Mutating a nanobody against holo-[acyl-carrier-protein] synthase

The target is holo-[acyl-carrier-protein] synthase from Eubacteriales: MIYGIGVDMVDISEFENLVKKLGKCFIEATFTKKEVELSVQHPEPIRFLAERFAVKEAVFKAIAHHTKAKTFDFRIVETLDDEARKPYVSINDSFKLIVEEAGICSIMVSLAKEKDYTIAFVIAQGA

The starting nanobody, numbered sequentially along its chain, is: QVQLQESGGGLVQAGGSLRLSCAASGSSISGFVVDWDRQAPGKQRELVATILPFNRTLYADSVKGRFTISRDNAKNTVYLQMNSLKPEDTAVYYCNALNISAWGGGGDYWGQGTQVTVSS

Predicted complex (target, then binder):
């Protein structure tokens, strides 16, 4: 059963401006260590992080009315790559509590990108 | 297009409180990253507080525990509650709204600033 859908589109240059303005504090508050480590291995680290930021926003939109949380820690939503280099949302210990409260059993994600933008599409599914 | 108007600045004694407002017109800033920055005479502009989408907040170390940033989407307004004010908080305070969503083409908007003066 589909519990929610989330879509977000991030302007890469504006995301870069945000990173430049807020610096390391924003990065550490928003991305997990794994996401940061993966980003420095990528040929376009800022675009990589913008994609993960769009996923975080899309996930929160998809699950917002299924949780009691008034605020969301963006690091709870961690996006990694599988062995086929497909992005997936990790169900780590922190996110597990949220998904169990909401009755969600899987999060599916698709990324699309253009020169100036990235789009994240998320489906939250329950049993 | 977004226009920002800061208000709530003024003269206050050390230990006092002020509440700054950043009212937006033209378009909603509910999904924007909104900052309060400040600039004292002869100094570089510094980030004071940030509110991200979904109300995640960040603070400069110098104001943690004393300042609180908040957002009222119904009024299209972001606030900075400043408590336990010190003379070193004296500055012009600026509101900045950054739209990193590609819906509507992005945008980086600034207010004109409001003066806060804390007397000893």
């Amino acid at each position: 059963m589909i519990y929610g859908i989330g879509v977000d589109m991030v302007d890469i240059s504006e995301f870069e401006n945000l990173v430049k303005k807020l610096g390391k504090c924003f990065i550490e508050a928003t991305f997990t260590k794994k996401e940061v480590e993966l980003s420095v291995q990528h040929p376009e680290p800022i675009r990589f992080l913008a994609e993960r930021f769009a996923v975080k926003e899309a996930v929160f939109k998809a699950i917002a009315h299924h949780t009691k949380a008034k605020t969301f820690d963006f690091r709870i939503v961690e996006t990694l790559d599988d062995e086929a280099r497909k992005p997936y949302v990790s169900i780590n210990d922190s996110f597990k509590l949220i998904v169990e409260e909401a009755g969600i059993c899987s999060i599916m994600v698709s990324l699309a990108k253009e020169k100036d933008y990235t789009i994240a599409f998320v489906i939250a599914q329950g049993a | 297009q977004v226009q920002l108007q800061e208000s709530g600045g003024g003269l206050v004694q050390a230990g006092g409180s002020l509440r700054l407002s950043c009212a937006a017109s033209g378009s909603s800033i509910s999904g924007f990253v909104v900052d309060w920055d400040r600039q004292a005479p002869g100094k570089q502009r510094e980030l004071v507080a940030t509110i991200l989408p979904f109300n995640r907040t960040l603070y400069a170390d110098s104001v943690k525990g004393r300042f609180t940033i908040s957002r009222d989407n119904a009024k299209n307004t972001v606030y900075l509650q400043m408590n336990s004010l010190k003379p070193e908080d004296t500055a012009v305070y600026y509101c900045n709204a950054l739209n990193i969503s590609a819906w509507g083409g992005g945008g980086d908007y600034w207010g004109q600033g409001t003066q806060v003066t804390v007397s000893s």

Every structure and every effect on binding described here is a computational prediction, not a measurement.

Q: Binder Leu58, in CDR2, rests against target Phe26. What does mutating Leu58 to Trp do?

A: Predicted binding is far weaker than for the starting design, which remains the running best. The mutant cannot be placed reliably on the target, so its contacts are unknown. The indole may be too large for the space beside Phe26.

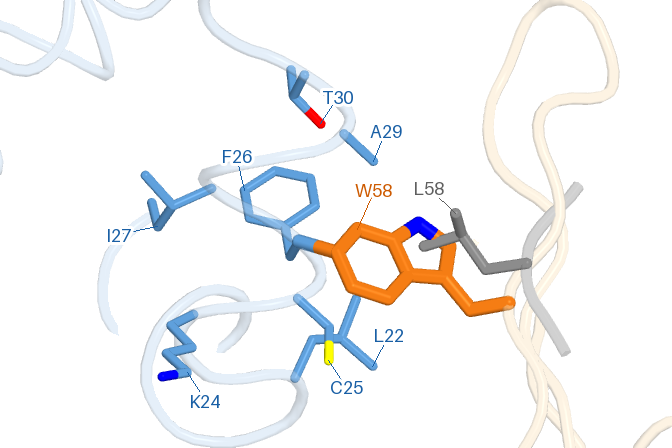
Binder Leu58 to Trp, with the old side chain in gray, the new one in orange, and target residues including Leu22, Phe26 and Ala29 in blue. Each close-up shows one of several predicted models, with close polar atoms joined by dashes; the description keeps to bonds found in a majority of the models.

Q: In CDR3, binder Trp103 lies against target Met9. How does Trp103 to Leu fare?

A: The prediction is essentially unchanged, and Trp103 stays. Leucine still touches Met9, although binder Ser101 loses its hydrogen bond to that residue's backbone. A smaller hydrophobic side chain seems to be enough here.

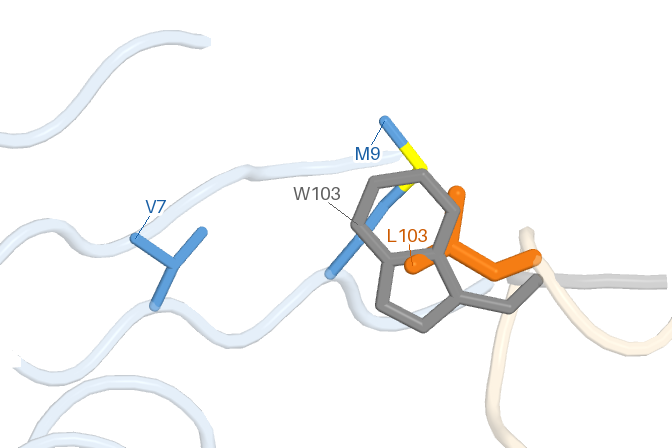
Binder Trp103 to Leu, with target Val7 and Met9.

Q: Binder Thr50, in CDR2, only grazes target Leu22. What follows from Thr50 to Trp?

A: The mutant underperforms in silico and is set aside. No dependable arrangement of the complex emerges, so contacts cannot explain the result. Possibly the light touch of threonine leaves too little spare room for a large ring.

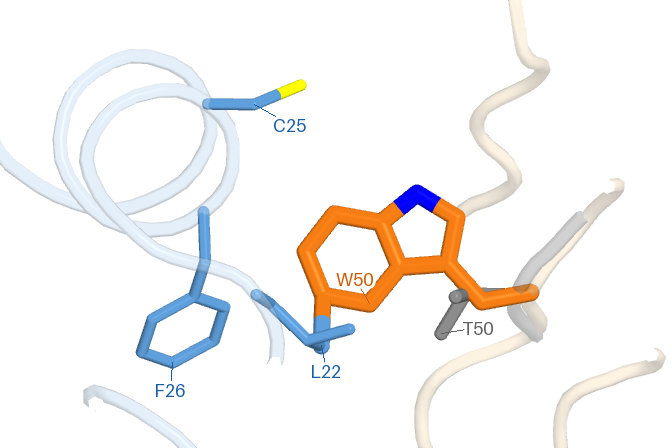
Binder Thr50 to Trp, with target Leu22, Cys25 and Phe26.

Q: Binder Ala102, in CDR3, forms a backbone-to-backbone hydrogen bond with target Met9 and touches target Met9, Asp11 and Tyr117. What is the effect of Ala102 to Gly?

A: The modelled interaction gets stronger, and this mutant becomes the running best. Glycine keeps the backbone bond but gives up the packing, and binder Ser101 loses its hydrogen bond to Met9. These losses do not explain the gain, though glycine's flexibility may let the loop sit more comfortably along the target strand.

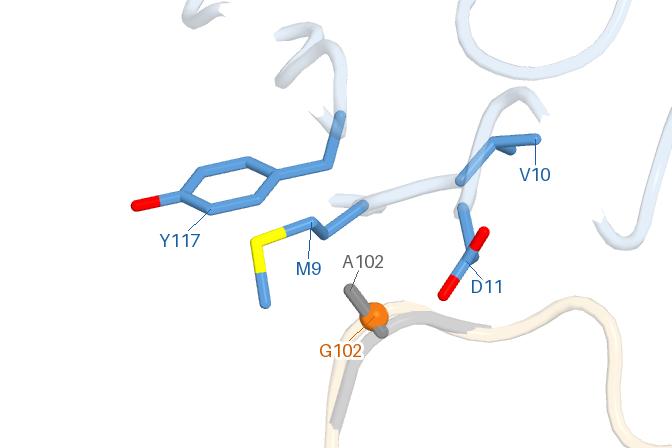
Binder Ala102 to Gly, with target Met9, Val10, Asp11 and Tyr117.

Q: Binder Ile100, also in CDR3, nestles among target Glu14, Phe15, Leu18 and Phe53, while its backbone pairs with that of target Asp11. What happens with Ile100 to Phe?

A: It comes out far behind the running best in the prediction, so isoleucine stays. The calculation finds no trustworthy placement for the binder. A plausible reading is that this hollow fits a compact, branched side chain and cannot take a rigid ring.

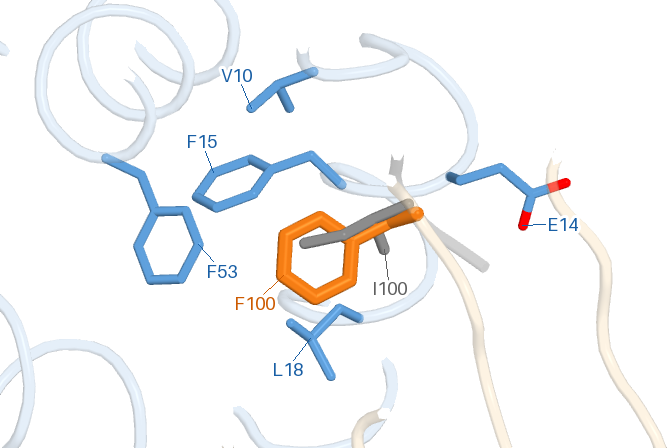
Binder Ile100 to Phe, among target Glu14, Phe15, Leu18 and Phe53.

Q: Binder Leu98, in CDR3, contacts Leu18 on a target helix. How does Leu98 to Trp compare?

A: It is disfavored by the calculation and dropped. Tryptophan spreads over target Asn17, Leu18 and Lys21, but binder Ile100 loses contact with target Phe15. The added bulk may disturb the neighboring packing by more than its own contacts are worth.

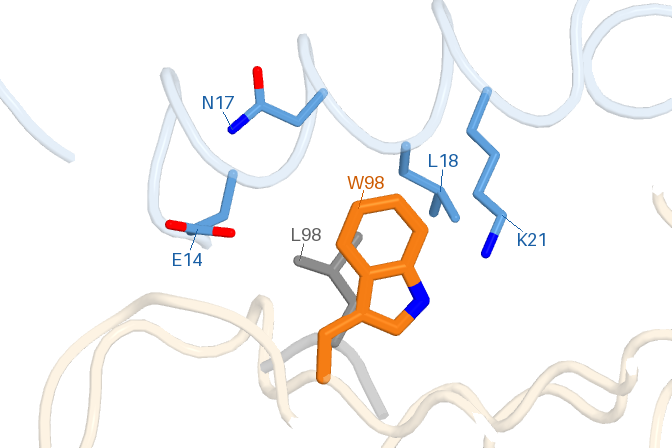
Binder Leu98 to Trp, with target Asn17, Leu18 and Lys21.

Q: With that leucine still against target Leu18, what about binder Leu98 to Arg?

A: This mutant outperforms the running best in silico and replaces it. Arginine keeps the Leu18 contact, although its charge lies near the similarly positive target Lys21. The contacts offer no clear reason for the gain. Perhaps a flexible chain with a polar tip suits a helix face that also carries target Glu14 and Asn17.

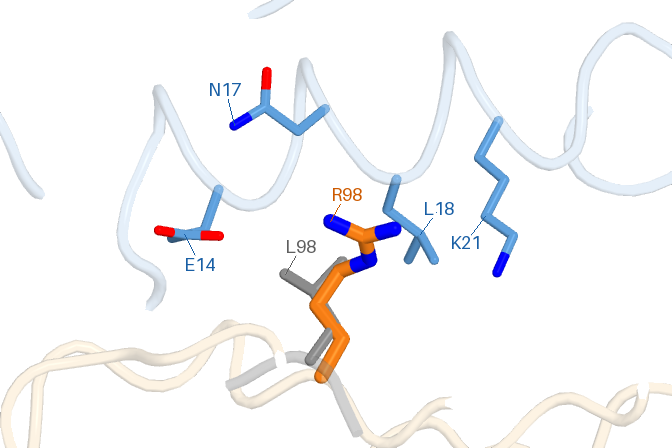
Binder Leu98 to Arg, with target Glu14, Asn17, Leu18 and Lys21.

Q: Binder Arg56, in CDR2, sits near another positive side chain, target Arg75. What does Arg56 to Met do?

A: Predicted binding is far stronger, and the mutation is carried forward. Methionine settles against target Ala29, Thr30 and Phe74. Elsewhere, binder Leu52 reaches Phe74, while binder Arg98 gains a salt bridge with target Glu14 and a contact with target Asn17. Relief of charge repulsion and the new packing probably both contribute.

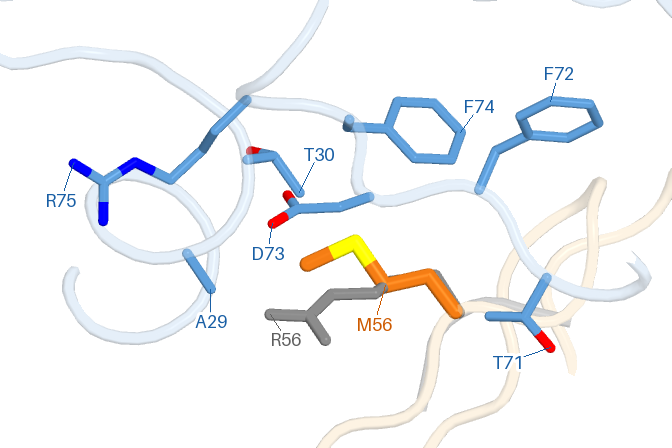
Binder Arg56 to Met, with target Ala29, Thr30, Phe74 and Arg75.

Q: Binder Leu58 still leans on target Phe26. How does Leu58 to Val turn out?

A: The modelled interaction gets much weaker, so leucine is retained. Valine misses Phe26 and only brushes target Cys25. Binder Thr50 gains packing against target Leu22, and binder Leu52 trades target Phe74 for Phe53. Binder Asn55 loses a hydrogen bond to the backbone of target Lys70, and binder Arg98 loses its salt bridge. Since tryptophan also fares poorly, this position seems to need leucine's particular size and reach.

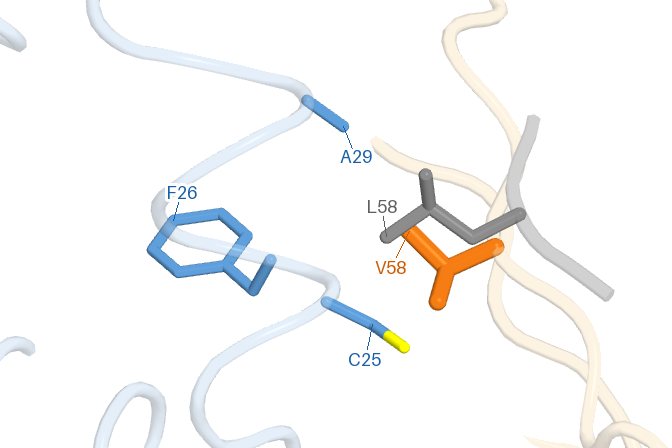
Binder Leu58 to Val, with target Cys25, Phe26 and Ala29.

Q: Binder Met56 touches target Ala29, Thr30 and Phe74. What comes of Met56 to Gln?

A: It comes out ahead in the prediction and becomes the running best. Glutamine hydrogen-bonds to the backbones of target Ala29 and Phe74, and lies against target Asp73 and Phe74. It is uncharged and about as long as methionine, so the advantage likely comes from its amide satisfying backbone groups on the target.

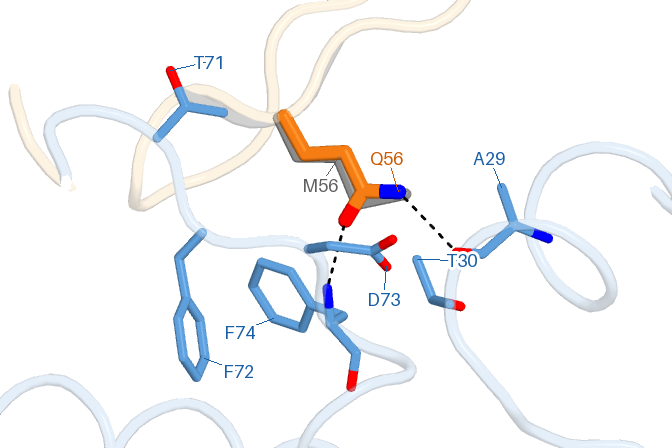
Binder Met56 to Gln, with target Ala29, Thr30, Asp73 and Phe74.

Q: Binder Phe54, in CDR2, is surrounded by target Glu57, Phe60, Lys61, Phe72 and Phe74, and shares a backbone hydrogen bond with Phe72. What is the result of Phe54 to Val?

A: The mutant is heavily disfavored by the calculation and is not kept. Valine holds the backbone bond and still meets the target phenylalanines, but no longer reaches Glu57 or Lys61. Binder Arg98 also loses its salt bridge. Valine probably leaves much of this pocket empty.

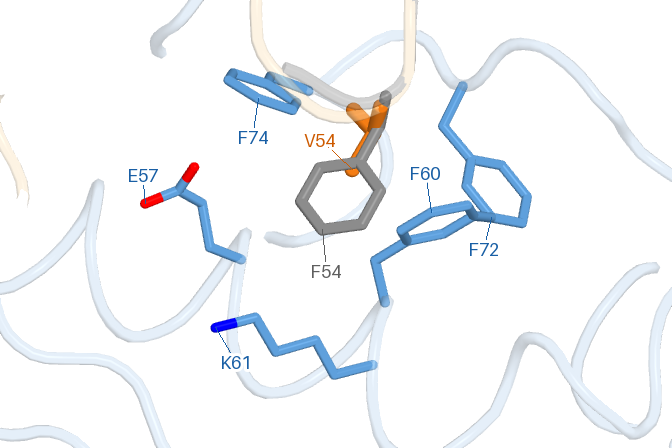
Binder Phe54 to Val, among target Glu57, Phe60, Lys61, Phe72 and Phe74.

Q: In the same pocket, how does binder Phe54 to Leu do?

A: Predicted binding is weaker than for the running best, and phenylalanine stays. Leucine makes the same contacts as valine, again missing target Glu57 and Lys61, but the salt bridge from binder Arg98 survives. Its greater volume may explain why the penalty is smaller.

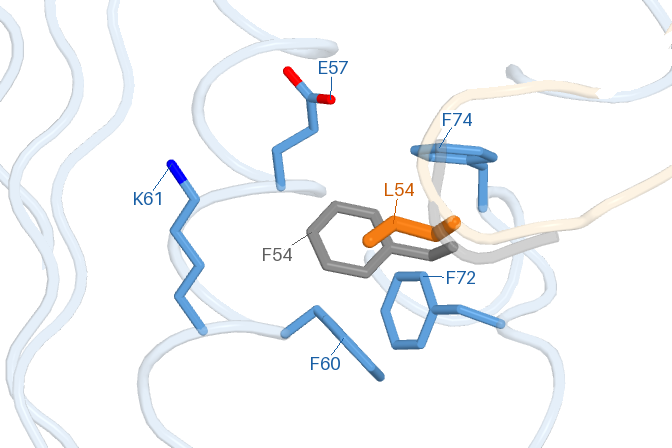
Binder Phe54 to Leu, among target Glu57, Phe60, Lys61, Phe72 and Phe74.

Q: Binder Gln56 bonds to the target backbone at Ala29 and Phe74 and also touches target Asp73. What happens with Gln56 to Ser?

A: It underperforms in silico, leaving glutamine in place. Serine keeps only a packing contact with Phe74, and binder Arg98 parts from target Glu14. Although polar, serine appears too short to reach the backbone groups that glutamine engages.

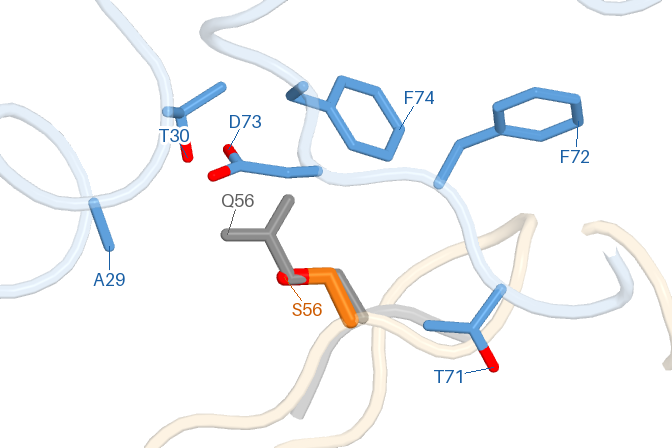
Binder Gln56 to Ser, with target Ala29, Asp73 and Phe74.

Q: Binder Phe54 spans the target helix bearing Glu57, Phe60 and Lys61 and the target loop bearing Phe72 and Phe74. What about Phe54 to Met?

A: The modelled interaction gets weaker, and the running best is unchanged. Methionine preserves the backbone bond, but packs against only Phe60 and Phe74. Taken with valine and leucine, this suggests that hydrophobicity is not enough and that the pocket prefers a broad, flat ring.

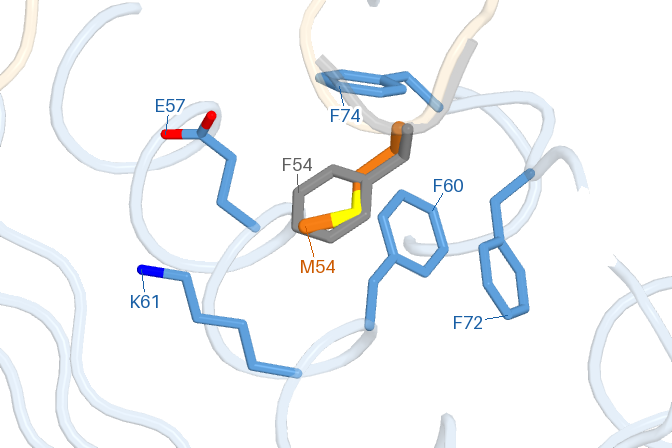
Binder Phe54 to Met, among target Glu57, Phe60, Lys61, Phe72 and Phe74.

Q: Binder Leu52, in CDR2, contacts target Phe26 and Phe74. How does Leu52 to Tyr fare?

A: It falls far behind in the prediction and is discarded. Tyrosine touches the same phenylalanines, while binder Arg98 loses its salt bridge. The local contacts do not explain so large a drop, but the ring may crowd the site or bury its hydroxyl without a partner.

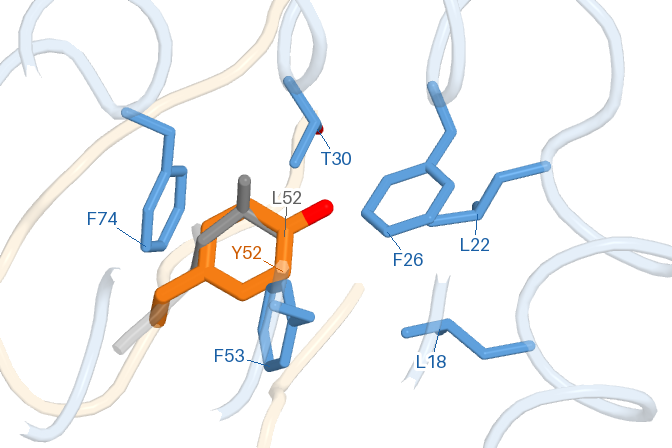
Binder Leu52 to Tyr, with target Leu22, Phe26, Phe53 and Phe74.

The best design overall carries Ala102 to Gly, Leu98 to Arg and Arg56 to Gln, the last reached by way of methionine. Its predicted binding is far stronger than that of the starting nanobody, and its interface is modelled with confidence.

Its sequence is: QVQLQESGGGLVQAGGSLRLSCAASGSSISGFVVDWDRQAPGKQRELVATILPFNQTLYADSVKGRFTISRDNAKNTVYLQMNSLKPEDTAVYYCNARNISGWGGGGDYWGQGTQVTVSS

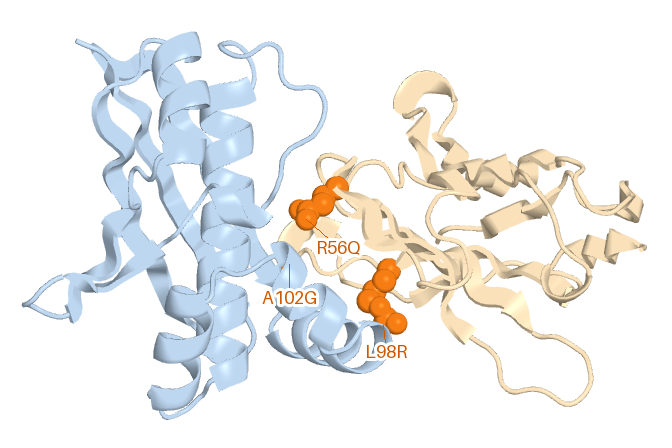
The whole final complex, with the target in pale blue, the binder in pale orange and the side chains that differ from the start as orange spheres.

For this target, the predictions favor closely fitted hydrophobic side chains. They prefer an aromatic ring at binder position 54, among target Phe60, Phe72 and Phe74, leucines at binder positions 52 and 58 against target Phe26, and isoleucine at binder position 100 beside target Phe15, Leu18 and Phe53. Binder position 103 is more forgiving, with tryptophan and leucine faring about equally against target Met9.

Around this core, the predictions favor polar side chains with enough reach: a neutral glutamine at binder position 56 for the target backbone, and arginine at binder position 98, which in the final model pairs with target Glu14. Glycine is preferred to alanine at binder position 102, where CDR3 runs backbone to backbone with target Met9 and Asp11. Binder Asp35, Asp37 and Asn96 engage target Lys21 in both the starting and final models, though no mutant tests their contribution.

The calculations disfavor bulky aromatic replacements at binder positions 50, 52, 58, 98 and 100, smaller side chains at 54 and 58, and either a short serine or a positive arginine at 56, near target Arg75.